Student: The target is a HigA family addiction module antitoxin from Bacteroidota.

Target sequence: MKQLKLNLWIIIKEETMAKRDVFPDHPGIILKEEFLDQLNIKPGTLAAAIGVSRDRISEIVKGKREITPDTALRLAAFFDMSPDFWMNLQNHYDLVMAERKFSVKVVRAIKLRSRSIIRPQVEQRA

Starting nanobody, numbered sequentially along the chain: DVQLQESGGGLVQAGGSLRLSCAASGSTSMIVAMGWWRQAPGKEREFVARIFRSGRKQLADSVKGRFTISIDSAENTLALQMNRLKPEDTAVYYCFAWSDNDYWGQGTQVTVSS

Structure prediction before any mutation:
Amino acid sequence: MKQLKLNLWIIIKEETMAKRDVFPDHPGIILKEEFLDQLNIKPGTLAAAIGVSRDRISEIVKGKREITPDTALRLAAFFDMSPDFWMNLQNHYDLVMAERKFSVKVVRAIKLRSRSIIRPQVEQRA
Amino acid sequence: DVQLQESGGGLVQAGGSLRLSCAASGSTSMIVAMGWWRQAPGKEREFVARIFRSGRKQLADSVKGRFTISIDSAENTLALQMNRLKPEDTAVYYCFAWSDNDYWGQGTQVTVSS
Repeated sequence: MKQLKLNLWIIIKEETMAKRDVFPDHPGIILKEEFLDQLNIKPGTLAAAIGVSRDRISEIVKGKREITPDTALRLAAFFDMSPDFWMNLQNHYDLVMAERKFSVKVVRAIKLRSRSIIRPQVEQRA
Repeated sequence: DVQLQESGGGLVQAGGSLRLSCAASGSTSMIVAMGWWRQAPGKEREFVARIFRSGRKQLADSVKGRFTISIDSAENTLALQMNRLKPEDTAVYYCFAWSDNDYWGQGTQVTVSS
């Protein structure tokens, strides 16, 4: 495969770091729309049941606060699910959001340095 | 456990249509969403479309306006209507069910010829 030329890095920035799929839901949107709304549970009722502040749940469902491992464990207990469900959803969201802002120049520079460090130095023969 | 069985794949000319189906059985009450992913030769598996139990739908930009996803919740049968097919839609299409665990079908081949 031919290496991409330097003047393609702007285009590659969009292709490599740009989303090719649908924008991922914030985990709080999943909690609200696919759990709370479907079970007719209000955010305040959930907060009381899992022993956290109303503001924590309110901010999560509005997409303004992440689901931490502590919250994931509490949600898992309440919904009788694996805490990995929530942590995987949060991790995917975070990575996708970071990729949308991440510079293709930085990725290319790291790859070039990696090749220089990992590839054997054949020119250093005695 | 959830079992997924795809059907409806095949060979079609560019511009044509296909309808994929996926029947879900087993412990289906915990399914949050069902959908389709596809994998072309030499490429990573990519998202195509999903439908949440609320009825909310998401489609990849590459298929918006051409593909339609639906589900019969009473029968847990997922459908993907694929219109105006292009050669780049050629792939193995996998049914996917998102619940407490991730469940995948065996895949069905879709081949779009020029």

Tutor: All structures and binding effects here are computed estimates, untested by experiment.

Student: In the first trial, is the p.Val32Pro nanobody a weaker or stronger partner for the target?

Tutor: Weaker, the prediction says. In CDR1, Val32 rests against the target's Glu34, Phe35 and Phe85. Proline keeps only the phenylalanines, the pose shifts, and the binder's Arg53 loses its hydrogen bond to the Glu34 backbone. Proline's rigid ring may distort the loop.

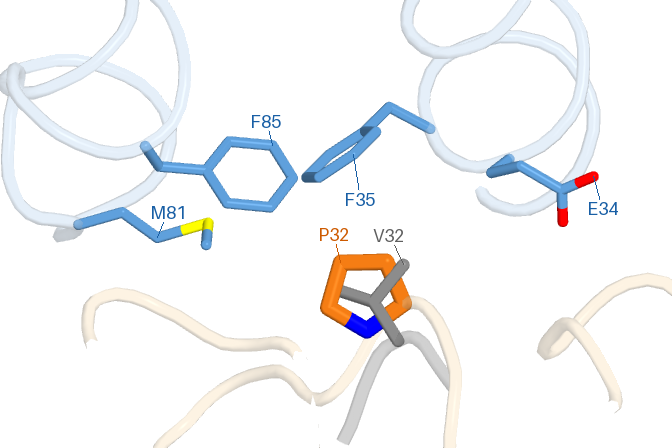
The p.Val32Pro swap near Glu34, Phe35 and Phe85, with the old side chain gray, the new one orange and target residues blue. Throughout, dashed lines are the polar contacts of just the one model drawn; the description keeps to bonds found in a majority of the models.

Student: Is binding lost with p.Val32Ile?

Tutor: No, a gain is predicted. Isoleucine meets the same target residues as valine, and its extra carbon probably fills the space beside the aromatic rings better. This becomes the current lead.

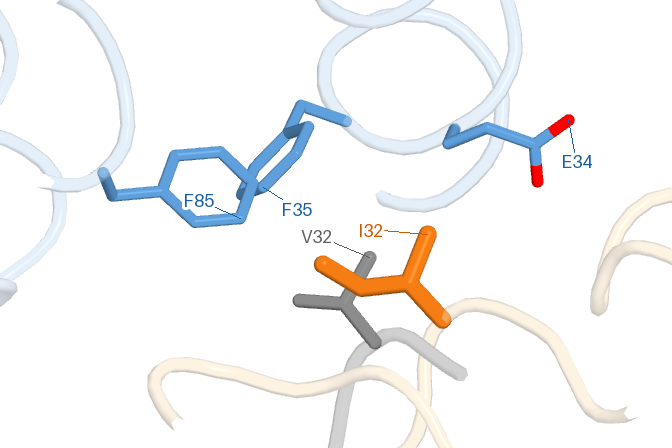
The p.Val32Ile swap with the target's Glu34, Phe35 and Phe85.

Student: Does p.Trp98Tyr impair binding?

Tutor: Yes, modelled binding is impaired. Trp98 in CDR3 covers the target's hydrophobic Ile30, Phe85 and Leu89. Tyrosine loses Ile30, suggesting that its smaller ring covers this patch less well.

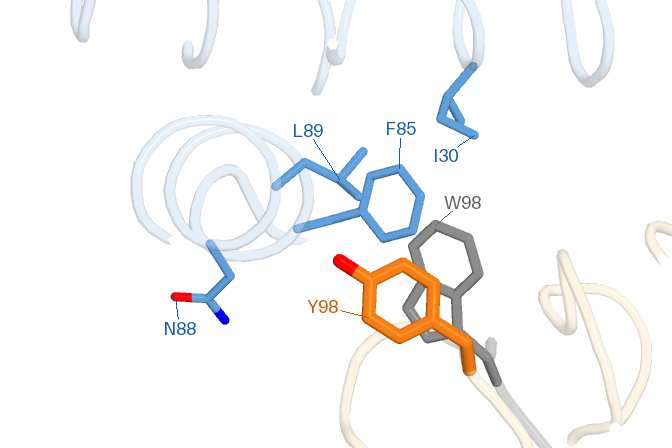
The p.Trp98Tyr swap with the target's Ile30, Phe85 and Leu89.

Student: If p.Asp102Trp were made, would binding suffer?

Tutor: Yes, it is expected to suffer badly. Asp102 in CDR3 has no consistent partner, while tryptophan reaches the target's Met17. That added contact doesn't explain the loss.

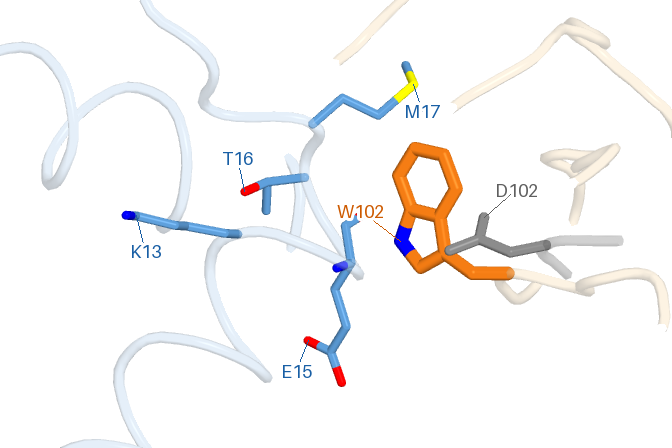
The p.Asp102Trp swap near the target's Lys13, Glu15 and Met17.

Student: Does p.Asp100Lys help or hurt?

Tutor: It helps, by prediction, and joins the current lead. This CDR3 aspartate grazes the target's Met81 and Phe85; lysine, in a shifted pose, grazes only Met81. Those contacts explain little, but a positive charge plausibly suits the neighbouring target residue, Asp80.

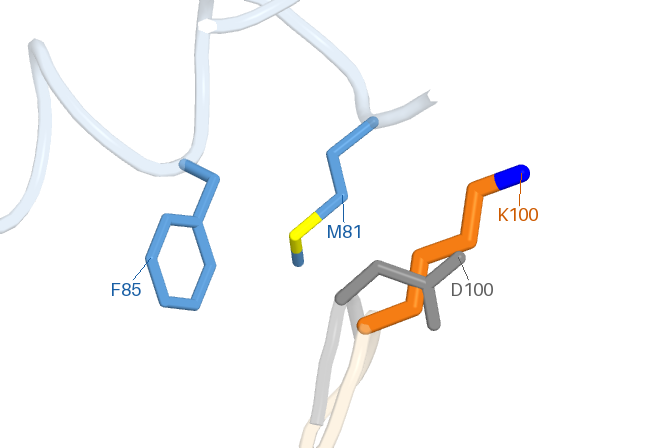
The p.Asp100Lys swap with the target's Met81 and Phe85.

Student: What's the verdict on p.Gln58Asn?

Tutor: Unfavourable, with much weaker predicted binding. Gln58 in CDR2 lies against the target's Phe23 and hydrogen-bonds to Asp25. Asparagine holds neither contact, presumably because its amide sits one carbon short.

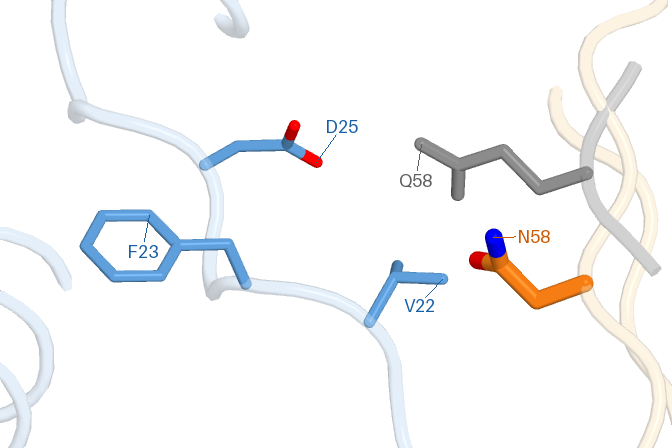
The p.Gln58Asn swap near the target's Phe23 and Asp25.

Student: Does p.Arg56Lys make a weaker or stronger partner?

Tutor: Far weaker, in the model. Arg56 in CDR2 forms salt bridges with the target's Asp25 and Glu33. The lysine variant has no reliable pose, so its contacts are unknown. Arginine's broad, forked tip may span those acids as a lone amine cannot.

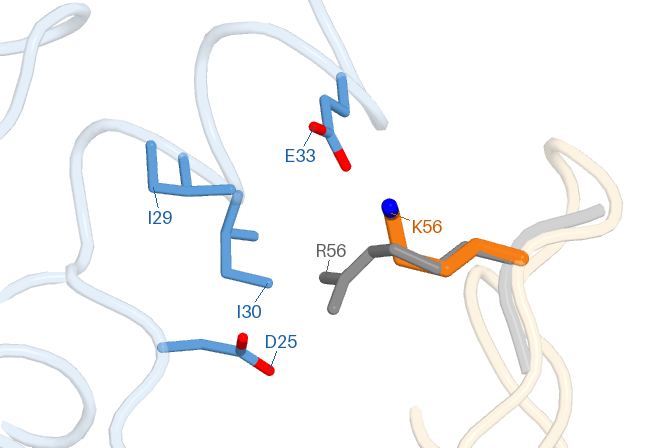
The p.Arg56Lys variant laid onto the earlier design's pose, near the target's Asp25 and Glu33.

Student: Is binding lost with p.Arg53Ser?

Tutor: Yes, predicted binding declines sharply. Arg53 in CDR2 hydrogen-bonds to the target's Glu34 backbone and leans on Gln38. Serine makes its own hydrogen bonds to Glu34, but the pose shifts, and the binder's Phe47 and Gln58 both leave the target's Phe23. The long arginine may help seat the whole nanobody.

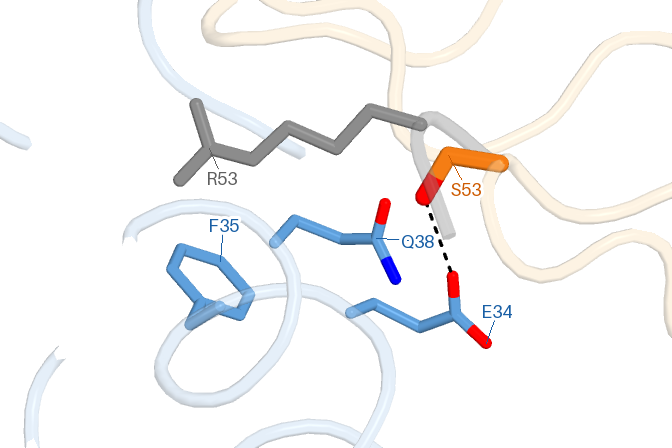
The p.Arg53Ser swap with the target's Glu34, Phe35 and Gln38.

Student: Does p.Leu59Glu impair binding?

Tutor: No, computed binding stays about the same. Either side chain at this CDR2 position only brushes the target's Phe23, which may explain why a new charge is tolerated. The current lead keeps leucine.

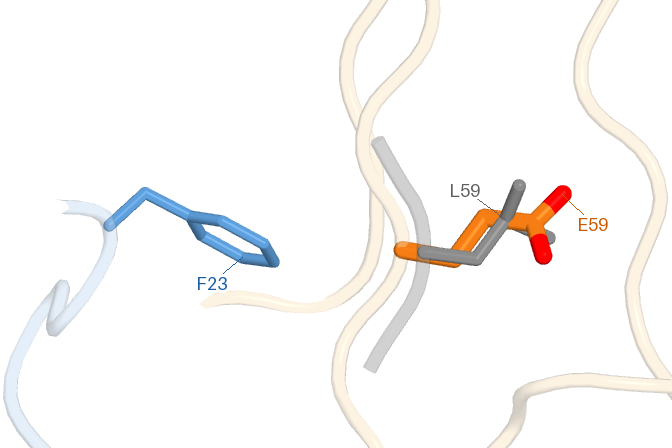
The p.Leu59Glu swap beside the target's Phe23.

Student: If p.Arg53Ser and p.Trp98Phe were made together, would binding suffer?

Tutor: Yes, severely, the model suggests. In the current lead, Arg53 holds the target's Glu34 and Gln38, while Trp98 covers Ile30, Phe85 and Leu89. The variant cannot be placed with confidence. Serine alone is already very costly, so phenylalanine's share is unknown.

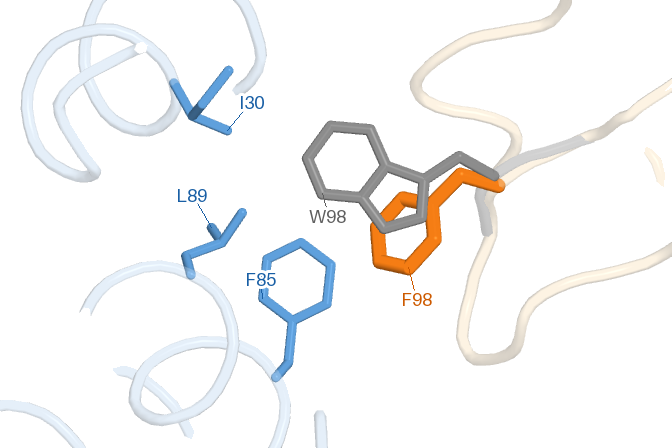
The p.Trp98Phe swap near the target's Ile30, Phe85 and Leu89, with the variant laid onto the earlier design's pose.

Student: Does pairing p.Met30Arg with p.Ser99Gly help or hurt?

Tutor: It is predicted to help, and both swaps enter the current lead. Met30 in CDR1 has no lasting contact, whereas arginine forms a salt bridge with the target's Asp80. In CDR3, Ser99 skims the target's Phe85, and glycine skims Met81 too. The salt bridge is a tempting explanation, but neither swap is tested alone.

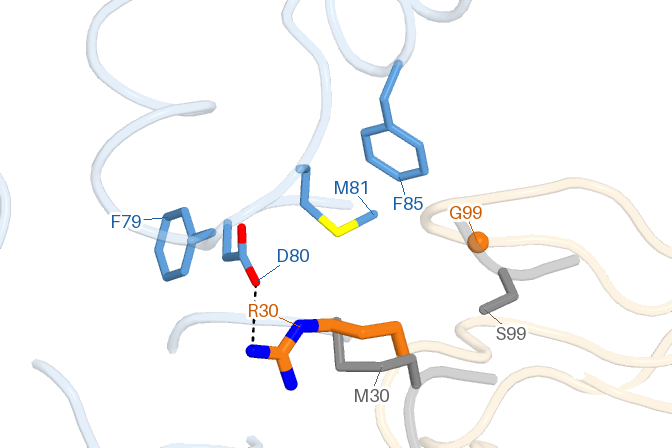
The p.Met30Arg and p.Ser99Gly swaps near the target's Asp80, Met81 and Phe85.

Student: What's the verdict on p.Trp98Ile?

Tutor: Unfavourable, with a large predicted loss. Trp98 now rests on the target's Phe85 and Leu89. Isoleucine retains only Phe85, and the nanobody adopts a different pose. As with tyrosine, the side chain seems too small, even though this one is thoroughly hydrophobic.

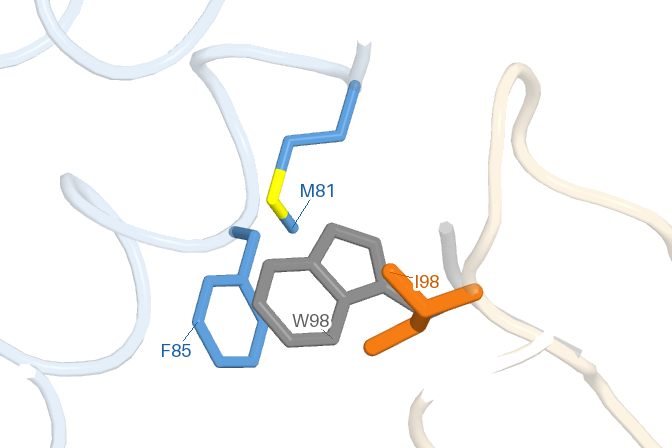
The p.Trp98Ile swap near the target's Met81 and Phe85, with the old binder laid onto the new pose.

Student: Is the p.Arg53Met variant a weaker or stronger partner?

Tutor: Weaker, as modelled. Arg53 lies along the target's Glu34 and hydrogen-bonds to its backbone, while methionine hardly reaches it. The binder's Lys100 also loses a hydrogen bond it makes in the current lead, to the target's Asp80 backbone. Length without a polar, charged tip appears insufficient.

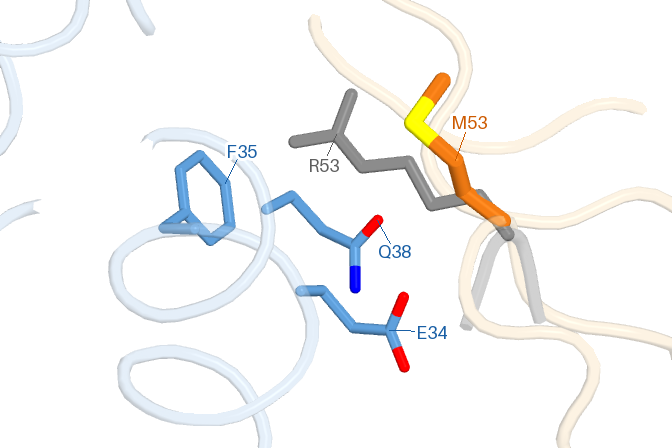
The p.Arg53Met swap with the target's Glu34, Phe35 and Gln38.

Student: Is binding lost with p.Phe52Leu plus p.Leu59Met?

Tutor: Yes, it declines in the prediction. Phe52 in CDR2 contacts the target's Ile30 and Glu34; leucine keeps only Glu34. Met59 brushes the target's Asp21 and Val22 instead of Phe23. The binder's other contacts rearrange: Arg50 switches its salt bridge from Asp21 to Asp25, Phe47 moves from Phe23 to Val22, and Trp37 leaves Asp21. Losing the aromatic ring may matter, but the swaps' effects can't be separated.

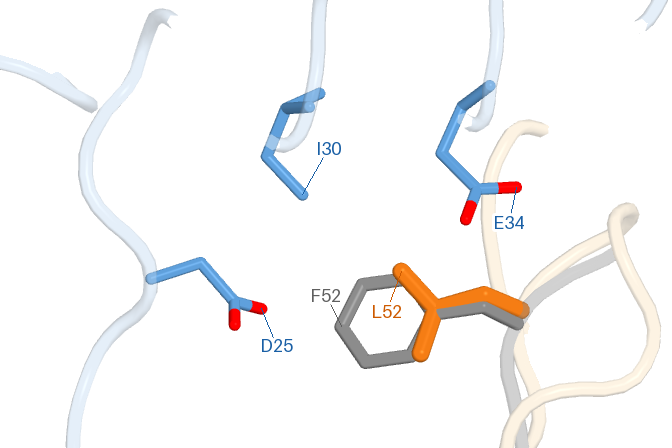
The p.Phe52Leu swap with the target's Asp25, Ile30 and Glu34.

Student: Does p.Arg53Phe impair binding?

Tutor: Yes, predicted binding is heavily impaired. Phenylalanine rests on the target's Gln38 and bonds to Glu34 through its own backbone, but arginine's side-chain grip on Glu34 is gone. The binder's Lys100 again loses its bond to the Asp80 backbone. Like serine and methionine, phenylalanine lacks the long, positive side chain this acidic site seems to prefer.

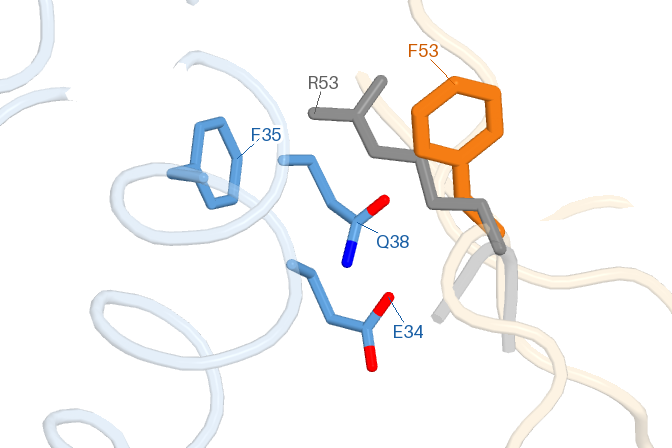
The p.Arg53Phe swap with the target's Glu34, Phe35 and Gln38.

Student: If p.Arg30Phe and p.Gln58Lys were combined, would binding suffer?

Tutor: Yes, a steep drop is predicted. Phe30 gives up arginine's salt bridge with the target's Asp80 and finds no stable replacement. Lys58 trades glutamine's Phe23 and Asp25 contacts for a hydrogen bond to the Phe23 backbone. The pose shifts, loosening the binder's Trp37 from Asp21, Phe47 from Phe23, and Arg53 from Glu34. Either swap could be responsible.

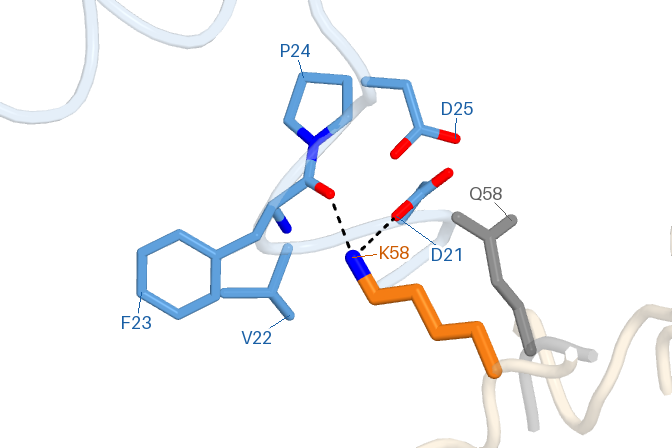
The p.Gln58Lys swap near the target's Asp21, Phe23 and Asp25.

Student: Which design is best overall?

Tutor: The current lead, carrying p.Met30Arg, p.Val32Ile, p.Ser99Gly and p.Asp100Lys. It is predicted to bind far better than the start, with a confidently modelled interface.

Final sequence: DVQLQESGGGLVQAGGSLRLSCAASGSTSRIIAMGWWRQAPGKEREFVARIFRSGRKQLADSVKGRFTISIDSAENTLALQMNRLKPEDTAVYYCFAWGKNDYWGQGTQVTVSS

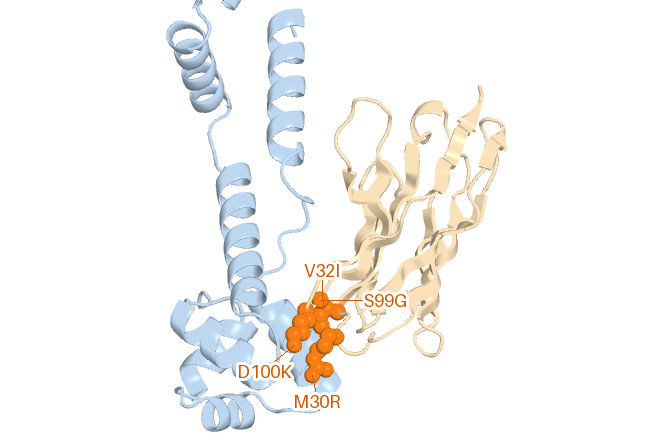
The final complex, with the target pale blue, the binder pale orange and side chains that differ from the start as orange spheres.

Student: What does this target want from a binder?

Tutor: The predictions favor hydrophobic bulk on its helices and positive charge facing its acids. The binder's Ile32 fits against the target's Phe35 and Phe85, Trp98 covers Phe85 and Leu89, and Phe52 meets Ile30.

Around these, the binder's Arg56 pairs with Asp25 and Glu33, Arg53 and Ser54 hold Glu34, and Gln58 reaches Phe23 and Asp25. Arg30 and Lys100 both form salt bridges with the target's Asp80. The binder's Trp37, Phe47 and Arg50 engage the target loop bearing Asp21 and Phe23, though none is varied here.

In the binder, position 59 tolerates glutamate, but the predictions argue against proline at 32, tryptophan at 102 and smaller residues at 98. They also discourage removing Arg53, or making even the conservative changes to lysine at 56 and asparagine at 58, where reach and shape appear to matter alongside chemistry.